# Fitting a nanobody to an SMI1/KNR4 family protein

A phenylalanine on a helix marks this site on an SMI1/KNR4 family protein from Capnocytophaga. The starting nanobody surrounds its ring with framework residues and its three binding loops, CDR1 to CDR3. Structures and binding effects alike are computed, not measured, and may be mistaken.

Target: MAEKQVIDKIKERWELPTLYLTFLERFSPANDAFLKDINLYSANTLIAHQCGYAFSSPDDEPFPDWNAHWLVIADKDADPYILDLSKSDGNDAPIYKAPHGAGEWKWRKVAGSFLAFLEKL

Starting nanobody: QVQLQESGGGLVEAGGSLRLSCLGSGLISSLLIMGWFRQAPGKEREFVASILARSGGTNYADSVKGRFTISRDNAKNTVYLQMSSLKPEDTAVYYCAGLTTSADVVWGQGTQVTVSS

The two are predicted to dock like this:
């Protein structure tokens, strides 16, 4: 299981849907999972992986074009997959993907939930 | 509901190998991820390995990487943990667990693995 300190830092930043939090805490506590070139983040790496998307460093303000409800949970060749926390039902939330390097984030829904995302991988 | 049952534990000498099995029954289609955990005497239960139901993607604790392999046989509804190069530090009760679509964690009853020096 992920260390309490790591989980507490994550929960200080985001209100996570229960399914995703349980995944991080128990089933991906330390190391990312790799699935057909998709890197699905672990609890230990989640905050660091926001760098270059949400902010340049965890202590910095978010970039102006980044919504606080966009949590990057995976990437494929730096193309981010976000969990959209603004659409959480408490248990789950939908997943969107965008190409990086386009000058703006052009989100496209790729799964109606983290559950569905796991099943597509 | 989903029920999980471990088997394959036992006594093995250091450097030896052992394969654990976890048989799933009931509403197994609700399982998104299966995993192995262990609890040594006086310690908290810790993550060992996991496998994603759809893709078969795996994840391992650093302490077991290169020595343990998780795998799944969907036709038999069974998840395996192949353990090799066993050390006395691997002595624990090993638990199979699954993450369900409802964000619940289902636990097996555990199987004892004892590695003698």
């Amino acid at each position: 299981m992920a260390e309490k300190q790591v989980i507490d830092k994550i929960k200080e930043r985001w209100e996570l849907p229960t399914l995703y939090l349980t995944f991080l805490e128990r089933f991906s506590p330390a190391n990312d999972a790799f699935l057909k070139d998709i890197n699905l983040y672990s609890a230990n790496t989640l905050i660091a992986h926001q760098c270059g998307y949400a902010f340049s460093s965890p202590d910095d303000e978010p970039f102006p074009d980044w919504n606080a409800h966009w949590l990057v949970i995976a990437d494929k060749d730096a193309d981010p997959y976000i969990l959209d926390l603004s659409k959480s039902d408490g248990n789950d939330a939908p997943i969107y993907k965008a190409p990086h390097g386009a000058g703006e984030w052009k989100w496209r829904k790729v799964a109606g939930s983290f559950l569905a995302f796991l099943e597509k991988l | 509901q989903v029920q999980l049952q471990e088997s394959g534990g036992g006594l093995v000498e250091a450097g030896g190998s052992l394969r654990l099995s976890c048989l799933g029954s009931g509403l197994i289609s609700s399982l998104l991820i299966m995993g192995w955990f262990r609890q040594a005497p006086g310690k908290e239960r810790e993550f060992v390995a996991s496998i994603l139901a759809r893709s078969g993607g795996t994840n391992y604790a650093d302490s077991v990487k290169g020595r343990f392999t998780i795998s799944r046989d969907n036709a038999k509804n069974t998840v395996y943990l192949q353990m090799s190069s066993l050390k006395p530090e691997d002595t624990a009760v090993y638990y199979c667990a699954g993450l369900t679509t409802s964000a619940d964690v289902v636990w097996g009853q555990g199987t004892q693995v004892t590695v003698s020096s």

Numbering is sequential along each chain, with no antibody scheme, making that target residue Phe27. Each round mutates the template, the best design so far.

## T58A

Binder Thr58 in CDR2 grazes target Ala33. Should we expect T58A to leave binding intact, or change it?

Leave it intact, by prediction, so the template stays. Ala58 grazes target Leu35 and some neighboring contacts lapse, suggesting that threonine contributes little here.

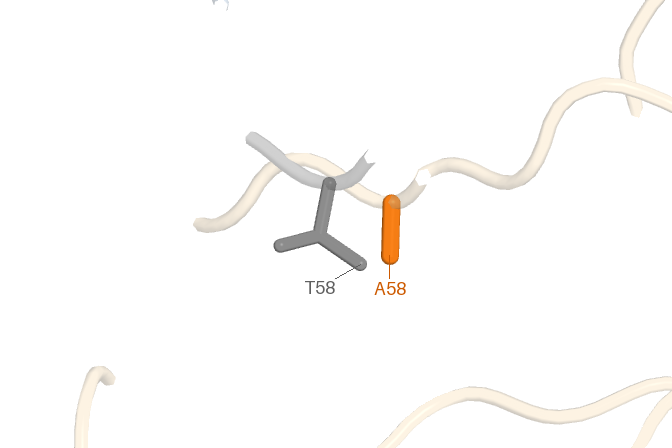
T58A, with the old side chain gray and the new orange; target residues, blue in other close-ups, are too distant to draw. The close-ups each come from a single predicted structure, whose polar contacts are dashed; a bond that most other predictions lack is treated as absent in the text.

## G35P

Binder Gly35 in CDR1 lightly touches target Phe27. What is the binding outcome of G35P?

A large predicted reduction, with no reliable bound pose. Proline may crowd the target ring or distort the binder's backbone.

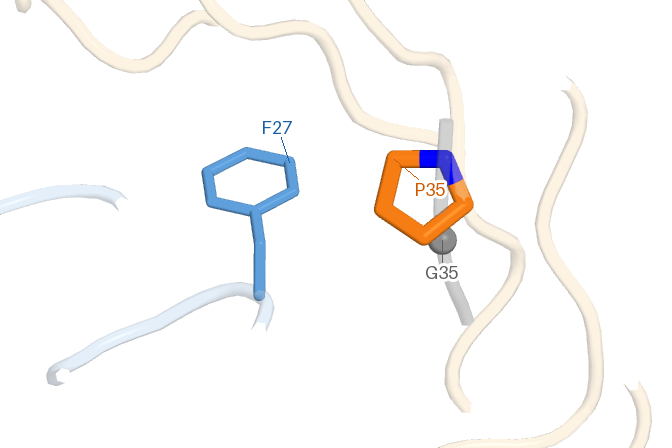
G35P beside target Phe27.

## A97F

Binder Ala97 in CDR3 also brushes target Phe27. Does A97F improve or worsen binding?

It greatly worsens modelled binding, and the nanobody cannot be placed with confidence. There is probably no room for another ring.

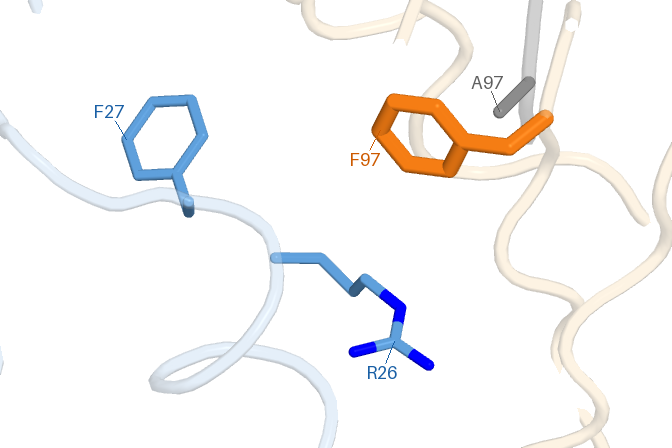
A97F beside target Arg26 and Phe27.

## S50A/N59I/L99F/V105L

In CDR2, Ser50 hydrogen-bonds to the target's Phe27 backbone, and Asn59 to target Ser28 and Asn31. In CDR3, Leu99 and Val105 both contact Phe27. Is this mutant a better binder, worse, or equivalent?

A worse binder, as computed. Ala50, Phe99 and Leu105 touch target Phe27, and Ile59 reaches target Phe23, Pro29 and Ala33. Lost hydrogen bonds may outweigh this packing, though no mutation is isolated.

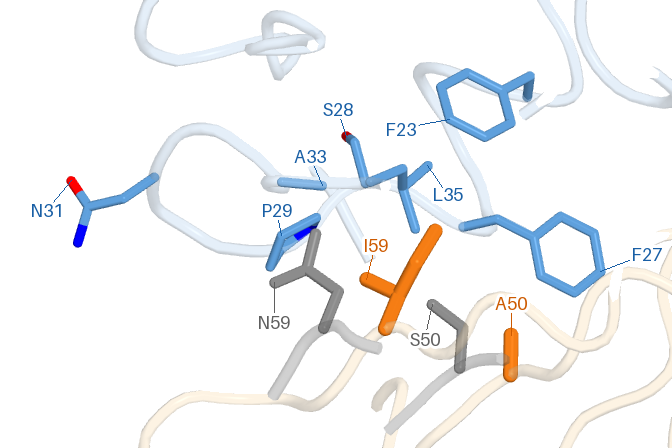
N59I and S50A near target Phe27, Ser28, Pro29 and Asn31.

## G57V

Binder Gly57 in CDR2 skims target Phe34 and Leu35. Should we expect G57V to boost binding?

No, expect a decline. Val57 rests against target Leu35, but binder Ser50 and Asn59 lose their hydrogen bonds, suggesting that the added bulk displaces the loop.

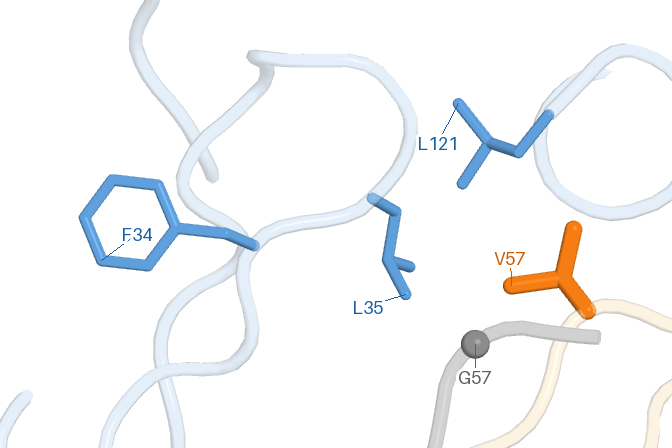
G57V near target Phe34, Leu35 and Leu121.

## L32Y

Binder Leu32 in CDR1 nestles among target Leu19, Leu115, Leu118 and Glu119. Will L32Y leave binding intact, or change it?

The predicted change is for the worse. Tyr32 keeps only target Leu115 and Glu119; its large, polar-tipped ring probably fits this leucine patch poorly.

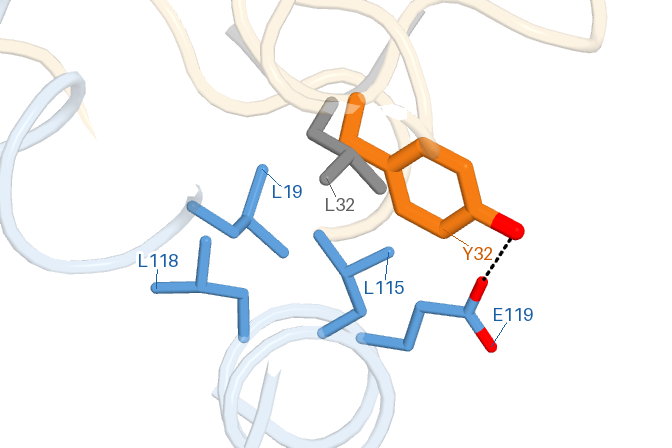
L32Y among target Leu19, Leu115, Leu118 and Glu119.

## S50H/L52Q/G57R/L99F

Binder Ser50 and Leu99 engage target Phe27, while CDR2's Leu52 and Gly57 border target Leu35. What is the binding outcome of these mutations?

A steep predicted reduction, leaving no dependable pose. Crowding and polar groups on a hydrophobic surface are plausible causes that cannot be separated here.

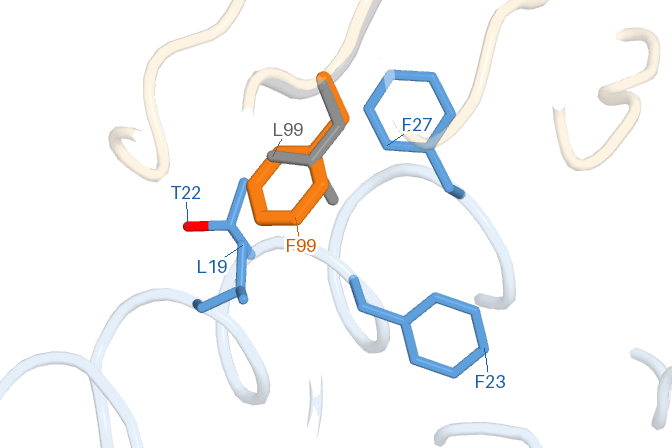
L99F, overlaid on the template's pose, near target Leu19, Thr22, Phe23 and Phe27.

## G35Y

Binder Gly35, lacking a side chain, only just meets target Phe27. Does G35Y improve or worsen binding?

It sharply worsens predicted binding, and no convincing complex forms. With proline also failing, glycine seems to leave space that the target ring needs.

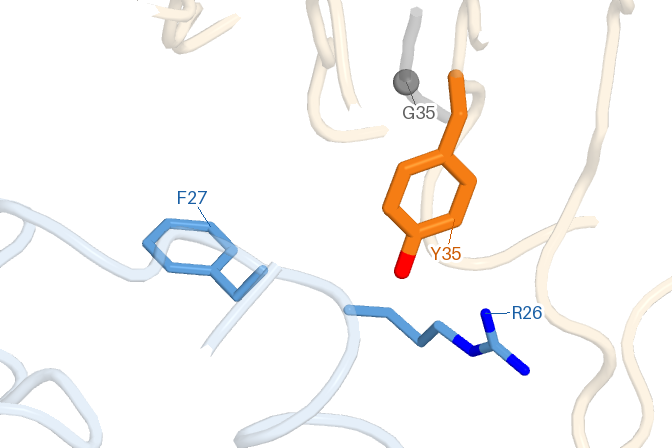
G35Y beside target Arg26 and Phe27.

## G57D

Binder Gly57 lies at the edge of target Phe34 and Leu35. Does G57D make a better binder, a worse one, or an equivalent?

A far worse one, by prediction. Asp57 contacts target Leu35, and the same hydrogen bonds vanish as with valine. Placing charge against leucine probably adds to the cost.

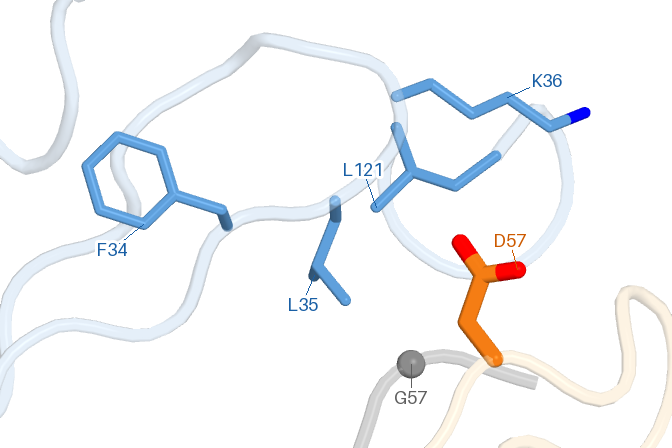
G57D near target Phe34, Leu35 and Lys36.

## L32V

Binder Leu32 spans target Leu19, Leu115, Leu118 and Glu119. Should we expect L32V to boost binding?

Yes, a boost is predicted, and L32V enters the template. Val32 keeps only target Leu115, and binder Thr101 gains a backbone hydrogen bond to target Asn91, while binder Ser50 and Asn59 each lose a bond. A smaller side chain may let the nanobody settle differently, but the contacts alone do not explain the gain.

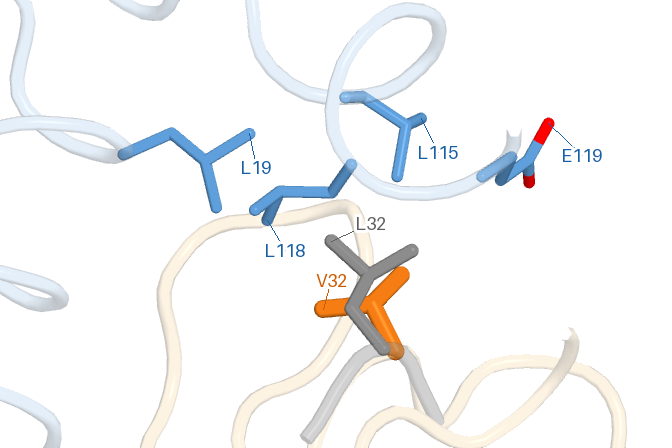
L32V among target Leu19, Leu115, Leu118 and Glu119.

## V32F/S50I/N59Q/A97G

Binder Val32 touches target Leu115, binder Ser50 and Ala97 graze Phe27, and binder Asn59 bonds to the target's Asn31 backbone. Should these mutations leave binding intact, or change it?

Change it, for the worse, in the model. Phe32 adds target Leu19 and Leu118, Ile50 presses on Phe27, and Gln59 meets target Ala33. Binder positions 59 and 60 lose hydrogen bonds to Asn31, but the cause is unresolved.

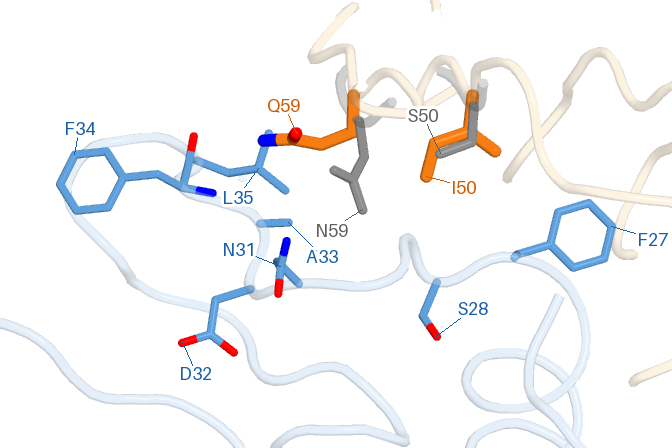
N59Q and S50I near target Phe27, Asn31 and Ala33.

## S50A/L52M/S55N/A103P

Binder Ser50 and Leu52 now make only glancing contact. Binder Ser55 bonds to the target's Leu121 backbone, and CDR3's Ala103 touches target Thr18 and Leu19. What is the binding outcome here?

A large predicted reduction, although Met52 packs against target Leu118 and Leu121, and Asn55 bonds to target Glu119 and Lys120. Binder Thr101 loses its Asn91 bond, perhaps because proline reshapes CDR3, though any of the mutations could contribute.

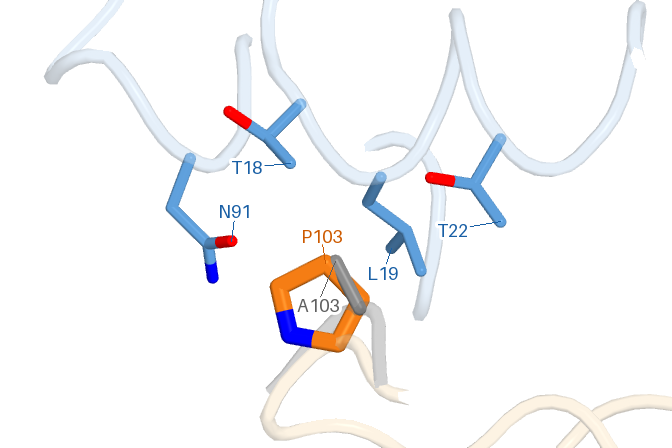
A103P near target Thr18, Leu19 and Asn91.

## G35Y/R54Y/S55T/A103Y

Binder Gly35, Arg54, Ser55 and Ala103 meet target Phe27, Glu119, Leu121 and Leu19, respectively. Does this combination improve or worsen binding?

It severely worsens computed binding, with no trustworthy pose. G35Y does this alone, so we learn little about its companions.

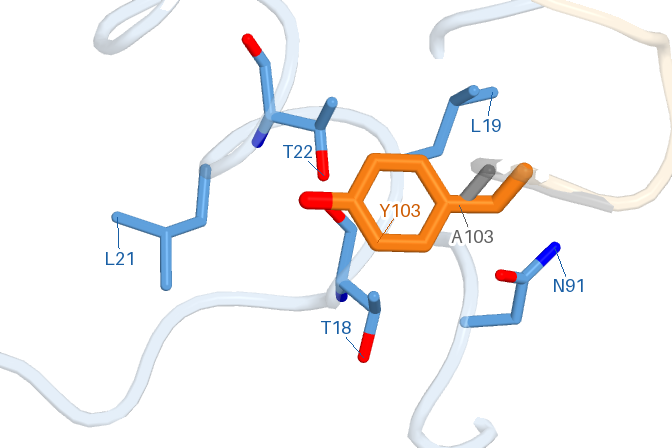
A103Y, overlaid on the template's pose, near target Thr18, Leu19 and Thr22.

## L52I/A53I/T58A/T101S

In CDR2, Leu52 and Thr58 skim target leucines, and Ala53 has no steady partner. CDR3's Thr101 touches target Leu115 and Asn91. Is this mutant better, worse, or equivalent?

A better binder is predicted, and all four mutations enter the template. Ile52 packs against target Leu118 and Leu121, Ile53 finds no steady partner, Ala58 stays peripheral, and Ser101 keeps the Asn91 bond. Firmer hydrophobic packing may help, but no single mutation can take the credit.

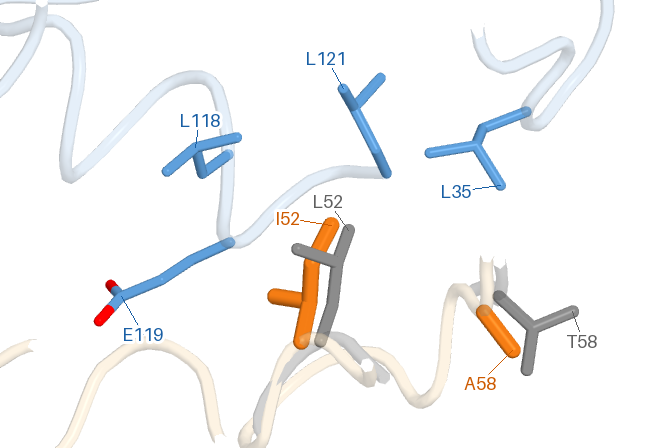
L52I and T58A near target Leu35, Leu118 and Leu121.

## G35Y/A58R/L99I/S102R

Binder Gly35, Ala58 and Ser102 brush target Phe27, Leu35 and Asn91, respectively, while binder Leu99 lies along the Phe27 helix. Should we expect these mutations to boost binding?

No, expect a steep decline. The bound pose is again uncertain, and G35Y is probably sufficient to explain it.

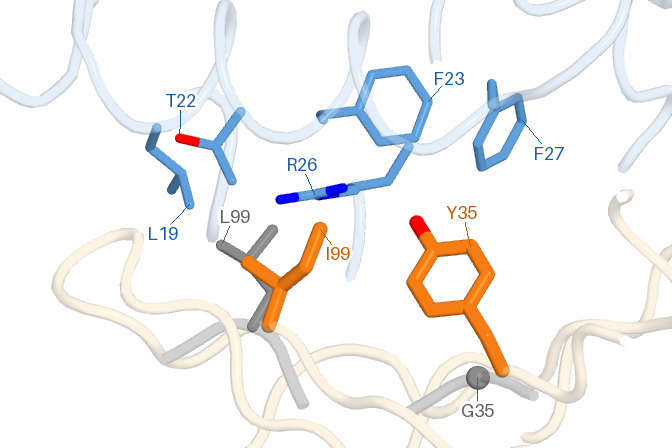
L99I and G35Y near target Leu19, Phe23 and Phe27.

## R54K

Binder Arg54 in CDR2 forms a salt bridge with target Glu119. Should R54K leave binding intact, or change it?

Leave it intact, as modelled, and the template keeps arginine. Lys54 preserves the bridge and the packing, so either long, positive side chain appears to serve.

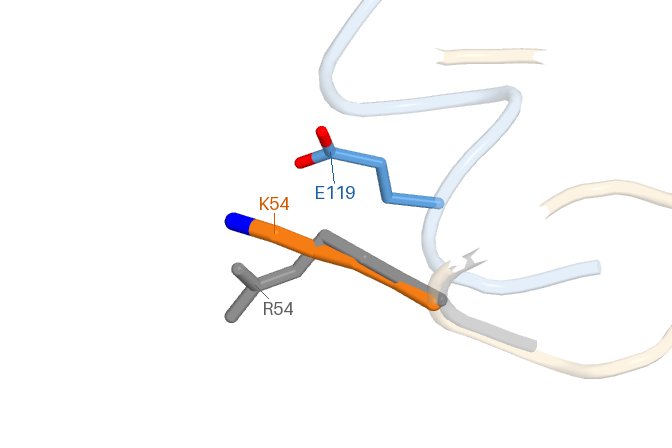
R54K beside target Glu119.

## S50I/N59Y/L99Y/A103I

Binder Ser50 grazes target Phe27, binder Asn59 touches target Ala33, and CDR3's Leu99 and Ala103 share target Leu19. What is the binding outcome of enlarging all four?

A large predicted reduction. Tyr59 and Tyr99 hydrogen-bond to the target backbone, yet binder Phe47, Ser55 and Ser101 lose interactions with target Phe27, Leu121 and Asn91, respectively. The combined bulk may unseat the nanobody.

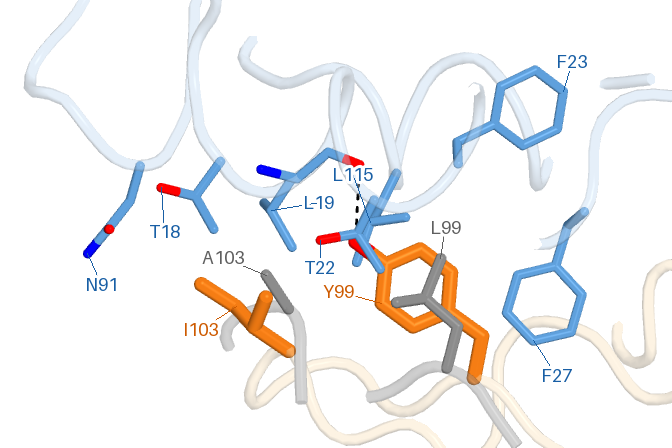
L99Y and A103I near target Thr18, Leu19, Phe27 and Asn91.

## L99I

Binder Leu99 lies across target Leu19, Thr22, Phe23 and Phe27. Does L99I improve or worsen binding?

It worsens predicted binding. Ile99 loses target Leu19 and Phe23. The two side chains are the same size, so branching nearer the backbone probably spoils the fit.

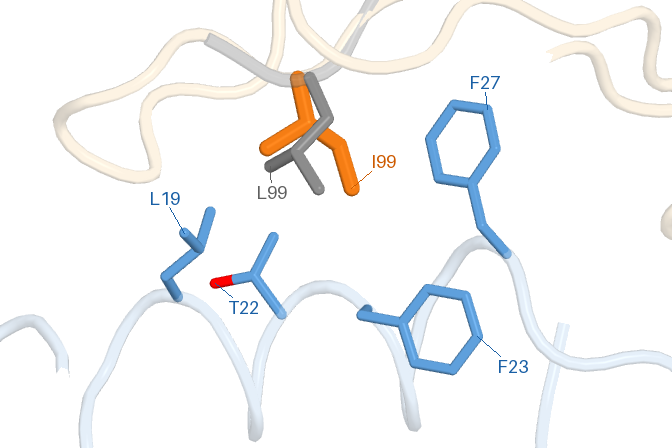
L99I against target Leu19, Thr22, Phe23 and Phe27.

## L32V/L52I/A53I/T58A/T101S

The best design carries these five mutations. It is predicted to bind far better than the start, with a confidently modelled interface.

Final nanobody: QVQLQESGGGLVEAGGSLRLSCLGSGLISSLVIMGWFRQAPGKEREFVASIIIRSGGANYADSVKGRFTISRDNAKNTVYLQMSSLKPEDTAVYYCAGLTSSADVVWGQGTQVTVSS

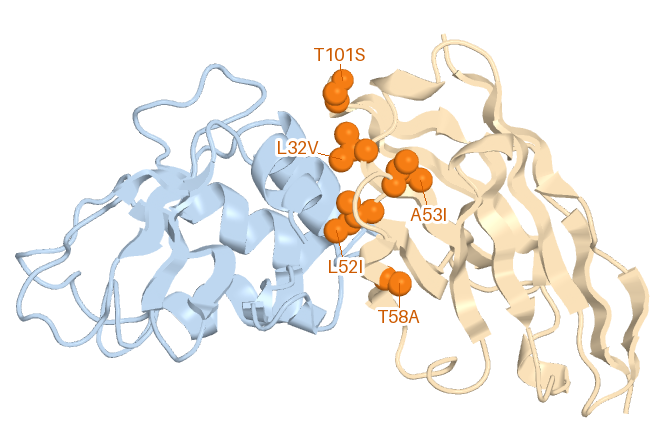
The final complex, with the target pale blue, the binder pale orange and the mutated side chains as orange spheres.

The predictions favor a hydrophobic cradle for target Phe27, built from binder Ile33, Phe37, Phe47 and Leu99, with small Gly35 and Ala97 apparently leaving room for the ring. Against the target's C-terminal leucines, they favor compact valine at binder position 32 and, as part of a combination, isoleucine at 52.

Around this core, the favored design pairs a positive side chain at 54 with target Glu119. Binder Ser55, Asp62 and the Ser101 backbone hydrogen-bond to target Leu121, Asn31 and Asn91, respectively.

The predictions discourage replacing binder Gly35 or Gly57, putting aromatic rings at 32 or 97, and using isoleucine at 99. Extra contacts often accompany weaker predicted binding here, so a close fit appears to matter more than added bulk.